User: The target is the CPS-53 (KpLE1) prophage protein from Enterobacteriaceae: MNYIYSATTNSFYPLEMKEDYTQADSWPDDAIEVDEQVYIEFSGLPPKGKIRIAGENGFPAWSEIPPPNT

The starting antibody Fv is: VH: EVQLLESGGGVVQPGGSLRLSCAASGFRFNQYDMNWVRQAPGRGLEWVSAISPLGKYTYYADSVKGRFTISRDNSKNTLYLQMNSLRAEDTAVYYCAKLYSKTGGGPDIFNLDYWGQGTLVTVSS VL: DIVMTQSPLSLPVTPGEPASISCRSSQSLVDVYGVNRLDWYLQKPGQSPQLLIYLASNRASGVPDRFSGSGSGTDFTLKISRVEAEDVGVYYCMQPLEWPLTFGQGTRLEIK

Co-folded model of the target and the binder:
């Protein structure tokens, strides 16, 4: 199964649902495709003391809590 | 249909060892954190241990650190708990539980959505 | 570790009457995005626990609307508007905010 990650929403979306999200005006403009291993690692409950953030090149990464300021 | 079946429970003397197994089916096992939760007779639920989907992270309650080891074999859809140096207070029903996870379209959701029926471990002289 | 404290620990109820269960946490269960991370579970007699409420107030699939959750921060409440005989069991709050996951002591709901 193919997923995309959006840095602006810090979220994963199944690629097969792109049309559904687009009709709801909620498909992210900055979607990048990620492999299943990236999805599996970063979509679960974060490791202790960490939170998912948008990392380099628009890919997800773990950061220490608290998250970066906007 | 999601199924979780625990096995390996039994009676063991203090200081002894047991290995619990949890056979999983009906879902993509390698996508979810898996948990052990125990319940001593007449007592409440106590979370014991968890392991991340690919086994990279393991977590333990303070009461079992250094004595219990959680592991998983994703090729066999099986979760394990190796219990060493068992004590009387480890006597409990041990449940295998799946951590549901969802991201996208709203707040991330994590909850223990499916539980097995449990396997009894009795530690007595 | 986050300590979860429930009250009351025993709750005898007449069928058809409301019930209310309190859960307090030793620290805020609000995550960095403002979401309250608190679940409620029910263990009916002779059964494994089952999810009732997640994210403090959302009912799990198949849970009747007489169950409702509320609260924020460190104080949470589960309410049953009209208790039925099938609601007997032990209710646990649990925080899925961080590892280790921790449960309250449980509240035993009984028909009196």
């Amino acid at each position: 199964m193919n997923y995309i990650y959006s840095a602006t929403t810090n979220s994963f979306y199944p690629l097969e649902m792109k049309e559904d999200y687009t009709q709801a005006d909620s498909w992210p403009d900055d979607a990048i495709e990620v492999d299943e291993q990236v999805y599996i690692e970063f979509s679960g409950l974060p490791p202790k003391g960490k939170i998912r953030i948008a990392g380099e090149n628009g890919f997800p990464a773990w950061s220490e809590i608290p998250p970066p300021n906007t | 249909e999601v199924q979780l079946l625990e096995s390996g429970g039994g009676v063991v003397q203090p200081g002894g060892s047991l290995r619990l197994s949890c056979a999983a089916s009906g879902f993509r096992f390698n996508q979810y954190d898996m948990n052990w939760v125990r319940q001593a007779p007449g007592r409440g639920l106590e979370w014991v241990s968890a392991i991340s989907p690919l086994g990279k992270y393991t977590y333990y309650a303070d009461s079992v650190k250094g004595r219990f080891t959680i592991s998983r074999d994703n090729s066999k859809n099986t979760l394990y708990l190796q219990m060493n140096s068992l004590r009387a207070e480890d006597t409990a029903v041990y449940y295998c539980a799946k951590l549901y996870s969802k991201t996208g379209g709203g707040p991330d959701i994590f909850n223990l959505d499916y539980w097995g029926q449990g396997t009894l471990v009795t530690v007595s002289s | 570790d986050i300590v979860m404290t429930q009250s009351p620990l025993s709750l005898p109820v007449t069928p058809g009457e409301p019930a209310s269960i309190s859960c307090r946490s030793s620290q805020s269960l609000v995550d960095v995005y403002g979401v309250n991370r608190l679940d409620w579970y029910l263990q009916k007699p002779g059964q494994s626990p089952q999810l009732l409420i997640y994210l403090a107030s959302n009912r799990a699939s198949g849970v009747p609307d007489r169950f409702s959750g509320s609260g924020s921060g460190t104080d949470f409440t589960l309410k049953i508007s009209r208790v039925e005989a099938e609601d007997v069991g032990v209710y646990y709050c649990m925080q899925p905010l961080e590892w280790p996951l921790t449960f309250g002591q449980g509240t035993r709901l009984e028909i009196k």

Where does it sit?

Model: The structures are models, and every statement about binding rests on computation rather than experiment. Numbering runs sequentially along each chain.

Heavy CDR-H1 and CDR-H2 meet a target helix bearing Glu36, Ile40 and Glu41. CDR-H3 reaches the target's Phe12, Ser43, Arg52 and the loop from Gly44 to Pro46. The light chain touches target Asn10, Leu45, Ile51 and Arg52.

User: What does heavy F110Y do?

Model: It is predicted to be tolerated, with little change in binding. Heavy Phe110, in CDR-H3, lies against target Gly44, Leu45 and Pro46. Tyrosine keeps those contacts and adds a hydrogen bond to the Gly44 backbone. That brings no clear benefit, perhaps because the hydroxyl gives up water to form it. The parent stays.

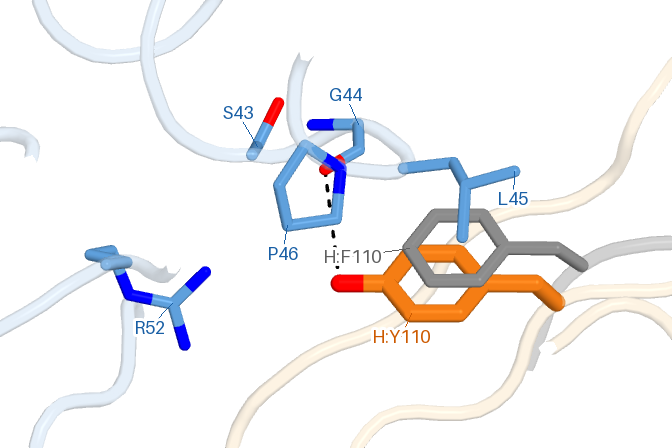
Heavy F110Y beside target Gly44, Leu45 and Pro46, with the old side chain gray, the new one orange and target residues blue. The close-ups each come from a single predicted structure, whose polar contacts are dashed; the discussion ignores those that don't recur across predictions.

User: And heavy P53V with F110T?

Model: The pair is predicted to diminish binding and is dropped. In the parent, heavy Pro53 of CDR-H2 rests on target Ile40, while Phe110 covers the loop. The mutant cannot be placed reliably, so its contacts are unknown. Losing either proline's rigidity or the aromatic surface could be responsible.

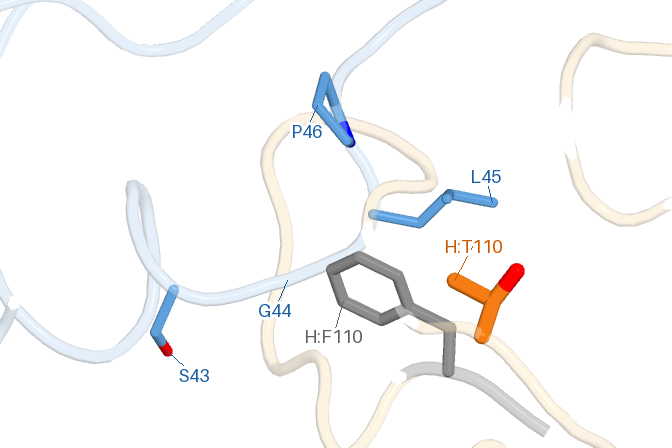
Heavy F110T near target Ser43 to Pro46, with the mutant overlaid on the parent's pose.

User: What about heavy P53W with T103I?

Model: This combination is predicted to be damaging, so the parent stands. Heavy Thr103, in CDR-H3, sits against target Phe12 and Ser43, and Pro53 against Ile40. Both replacements are bulkier and might crowd the interface, but the mutant's position is uncertain and neither can be blamed alone.

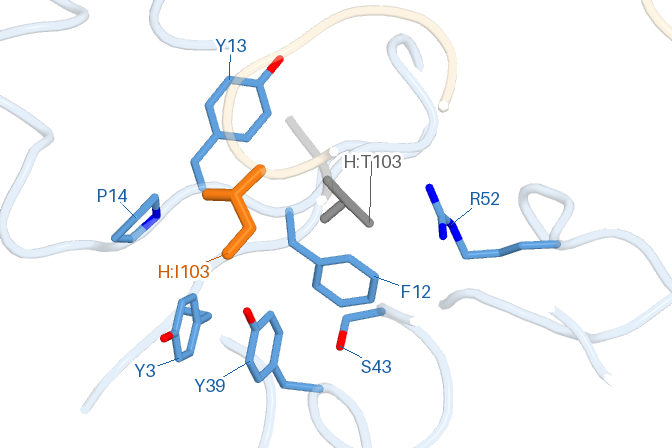
Heavy T103I among target residues including Phe12, Tyr39 and Ser43.

User: How does heavy F110L fare?

Model: It is predicted to diminish binding and is not kept. No dependable pose emerges. Leucine is still hydrophobic, but tyrosine is the tolerated replacement, which suggests that the target's Gly44 to Pro46 stretch suits a flat aromatic ring.

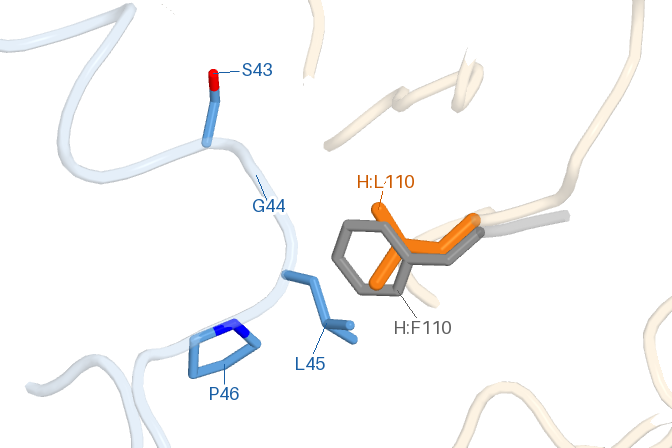
Heavy F110L next to target Ser43, Gly44, Leu45 and Pro46.

User: What happens with heavy T103A?

Model: The mutation is predicted to boost binding, and this mutant becomes the parent. Alanine touches target Phe12 and Ser43 just as threonine does, and heavy Leu54 gains a contact with target Gln37. The local contacts don't explain the gain, though a smaller side chain may let CDR-H3 settle more comfortably.

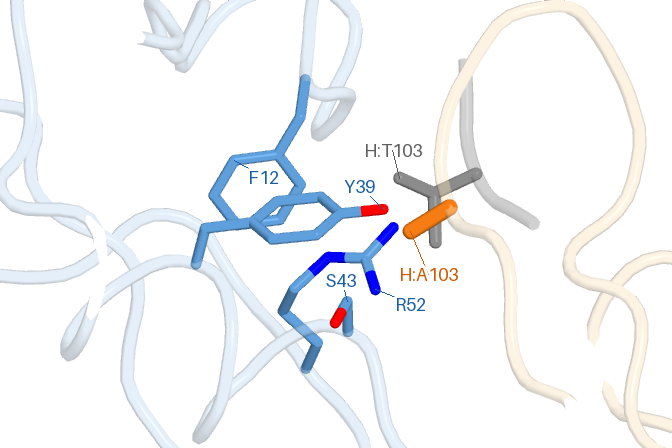
Heavy T103A with target Phe12, Tyr39, Ser43 and Arg52.

User: And heavy F110R?

Model: It is predicted to be severely damaging and is discarded. The model finds no trustworthy arrangement for the complex. A flexible, charged side chain is probably a poor substitute for a ring lying on the largely nonpolar target patch of Gly44, Leu45 and Pro46.

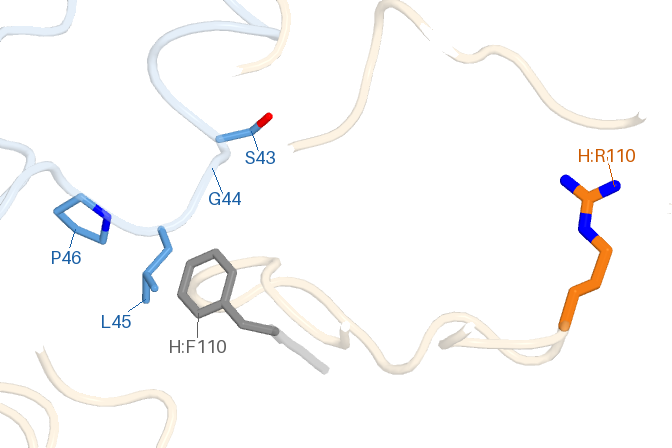
Heavy F110R by target Ser43 to Pro46, with the mutant superimposed on the parent's pose.

User: What does heavy G105P do?

Model: Proline here is predicted to be advantageous, and it is carried forward. Heavy Gly105, in CDR-H3, only grazes target Tyr21, whereas Pro105 nestles against both Tyr13 and Tyr21. Nearby, the heavy Ala103 backbone now hydrogen-bonds to the target Phe12 backbone, and the heavy Gly104 backbone to target Ser11. Proline pairs well with aromatic rings, and it may also hold the loop in a shape that fits this strand.

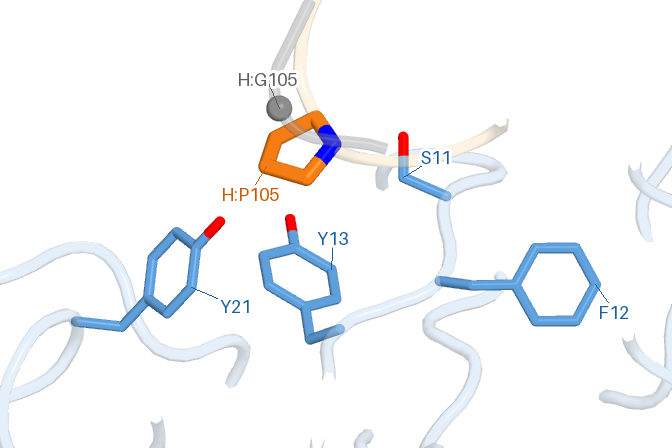
Heavy G105P with target Ser11, Phe12, Tyr13 and Tyr21.

User: How about heavy A103S?

Model: Serine is predicted to diminish binding, so alanine stays. It still touches target Phe12 and Ser43, but the backbone hydrogen bond to Phe12 disappears. Even an added hydroxyl seems to disturb the fit, and it finds no bonding partner on the target.

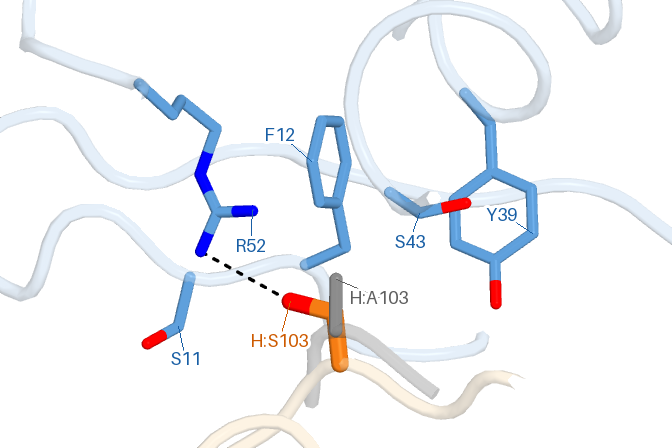
Heavy A103S near target Ser11, Phe12 and Ser43.

User: And heavy S101E?

Model: It is predicted to diminish binding sharply and is left behind. Heavy Ser101, in CDR-H3, brushes target Tyr39, Ser43 and Gly44. Glutamate presses against Gly44 without gaining a charge partner. Elsewhere, heavy Arg28 loses its salt bridge to target Glu36, and light Trp99 loses the parent's hydrogen bond to the target Pro46 backbone. The longer, charged side chain may be nudging the whole antibody out of place.

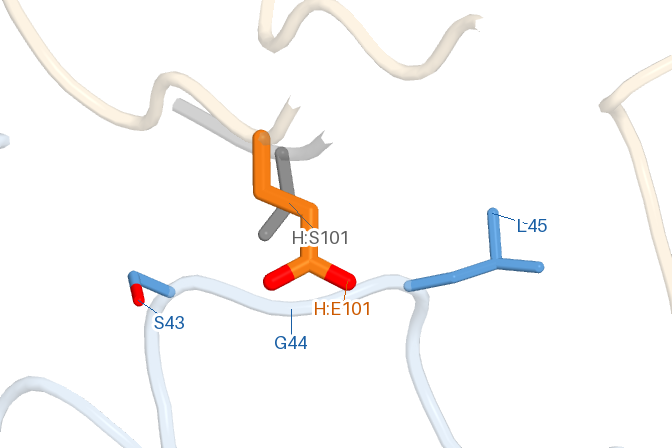
Heavy S101E beside target Ser43, Gly44 and Leu45.

User: What about heavy A103Y?

Model: Tyrosine is predicted to be highly damaging, and the parent is unchanged. The ring reaches target Tyr3, Phe12, Pro14 and Tyr39, while heavy Tyr59 and light Trp99 gain contact with target Pro47. However, the backbone bond to Phe12 shifts from heavy position 103 to Gly104, which loses its bond to target Ser11. The extra contact apparently cannot make up for displacing the loop along the strand.

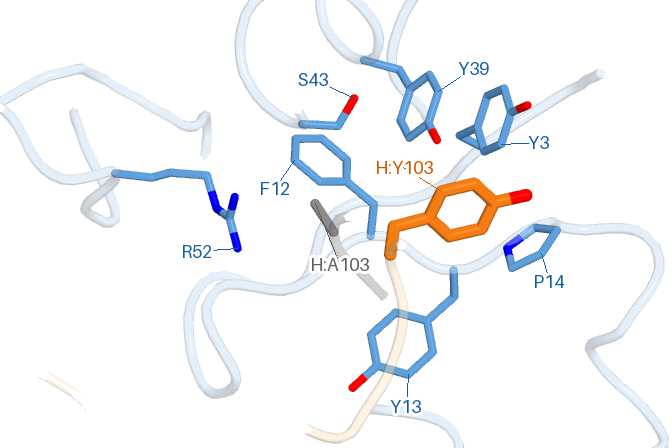
Heavy A103Y amid target residues including Tyr3, Phe12, Pro14 and Tyr39.

User: What happens with heavy D108S?

Model: The change is predicted to diminish binding greatly and is rejected. Heavy Asp108, in CDR-H3, forms a salt bridge with target Arg52, whereas serine makes no lasting target contact. Light Trp99 also loses its bond to the target Pro46 backbone. The charge pair likely anchors this part of the loop.

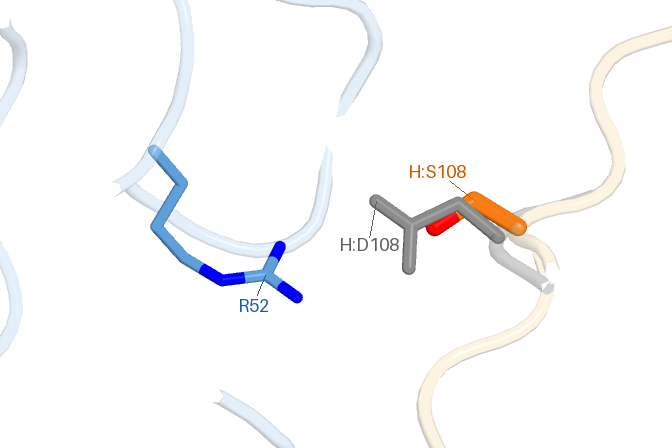
Heavy D108S and target Arg52.

User: And heavy A103V?

Model: Valine is predicted to be damaging, so Ala103 remains. It keeps contact with target Phe12 and Ser43 and reaches Arg52, but loses the backbone bond to Phe12. Heavy Asp33 gains a hydrogen bond to the target Leu45 backbone, while heavy Leu99 loses touch with that residue. As with the similarly shaped threonine, the branched side chain may be too wide.

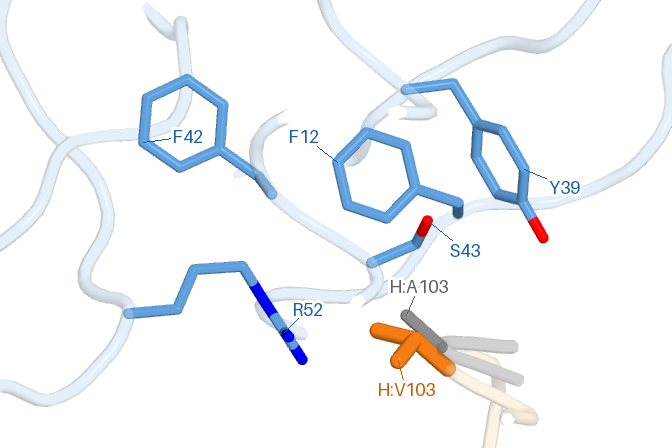
Heavy A103V with target Phe12, Ser43 and Arg52.

User: How does heavy A103R with G104D fare?

Model: Together they are predicted to diminish binding substantially, and neither is kept. Heavy Arg103 lies against target Tyr39 and Ser43 and hydrogen-bonds to Ser43, but gives up Phe12. Heavy Asp104 only skims Phe12, without glycine's backbone bond to target Ser11. Heavy Arg28 and Gln31 both lose their bonds to target Glu36, and Gln31 also leaves Ile40. The hold on both strand and helix seems disturbed, though the two mutations' shares cannot be separated.

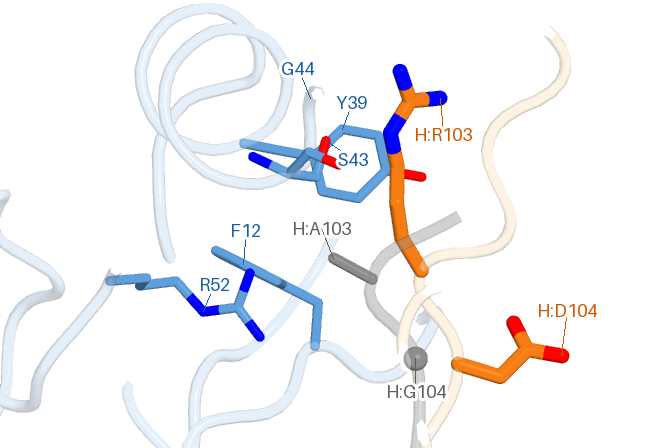
Heavy A103R and G104D near target Phe12, Tyr39 and Ser43.

User: What about heavy Q31Y with L54F?

Model: This pair is predicted to boost binding, and the mutant takes over as parent. Heavy Gln31, in CDR-H1, hydrogen-bonds to target Glu36 and touches Ile40. Tyrosine preserves the bond and spreads over Glu36, Tyr39 and Ile40. In CDR-H2, heavy Leu54 rests on Ile40, while phenylalanine spans Gln37 and Ile40. The rings plausibly cover the helix more fully, but neither is tried alone, so the credit belongs to the pair.

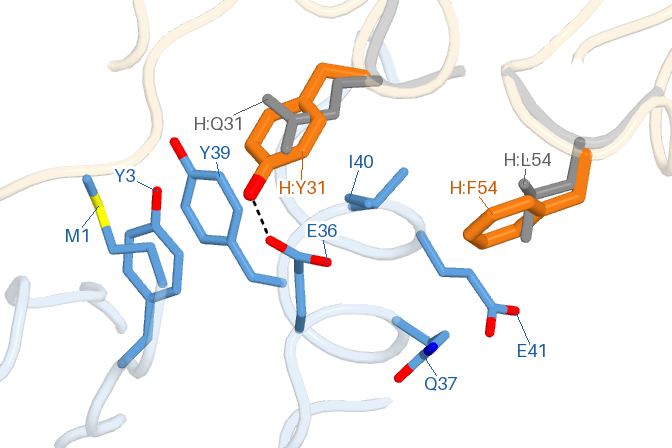
Heavy Q31Y and L54F along target Glu36, Gln37, Tyr39 and Ile40.

User: And light P100V?

Model: It is predicted to be tolerated, leaving binding about the same, and the parent is retained. Light Pro100, in CDR-L3, has only glancing contact with target Lys48, and valine has no consistent contact at all. Neighboring light Trp99 loses its bond to the target Pro46 backbone, so that bond appears dispensable here.

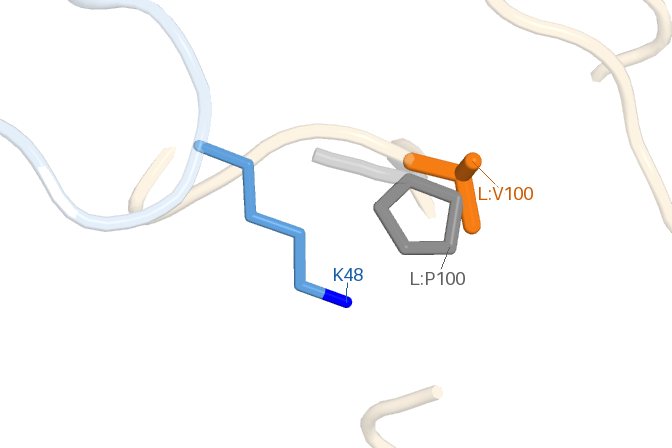
Light P100V near target Lys48.

User: Which design comes out best overall?

Model: The one carrying heavy Q31Y, L54F, T103A and G105P. It is predicted to bind far better than the start, with moderate confidence in the modelled interface. Its sequence is: VH: EVQLLESGGGVVQPGGSLRLSCAASGFRFNYYDMNWVRQAPGRGLEWVSAISPFGKYTYYADSVKGRFTISRDNSKNTLYLQMNSLRAEDTAVYYCAKLYSKAGPGPDIFNLDYWGQGTLVTVSS VL: DIVMTQSPLSLPVTPGEPASISCRSSQSLVDVYGVNRLDWYLQKPGQSPQLLIYLASNRASGVPDRFSGSGSGTDFTLKISRVEAEDVGVYYCMQPLEWPLTFGQGTRLEIK

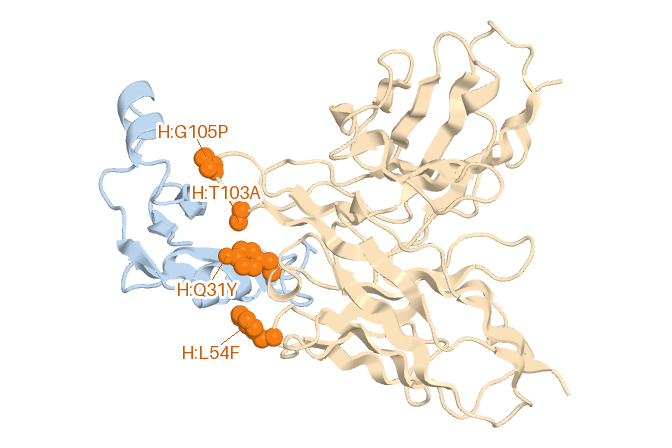
The whole final complex, with the target pale blue, the antibody pale orange and side chains that differ from the start as orange spheres.

User: So what does this target want from a binder?

Model: Along the target's Ser11 to Tyr13 strand, the predictions favor a compact CDR-H3 that bonds through its backbone: alanine at heavy 103, with Gly104 beside it, and proline at 105 against target Tyr13 and Tyr21. They also favor an acidic side chain at heavy 108 facing target Arg52, and an aromatic ring at heavy 110 over target Gly44 to Pro46.

On the helix, they favor heavy Tyr31 and Phe54 together around target Ile40. Heavy Arg28 and Lys56 pair with target Glu36 and Glu41, while light Tyr33 and Trp99 add contacts around Ile51 and Leu45, though none of these is tested by mutation.

The predictions argue against anything larger than alanine at heavy 103, glutamate at 101, removing the charge at 108, or losing the ring at 110. Added contacts tend not to pay when they displace CDR-H3 from its fit against the strand.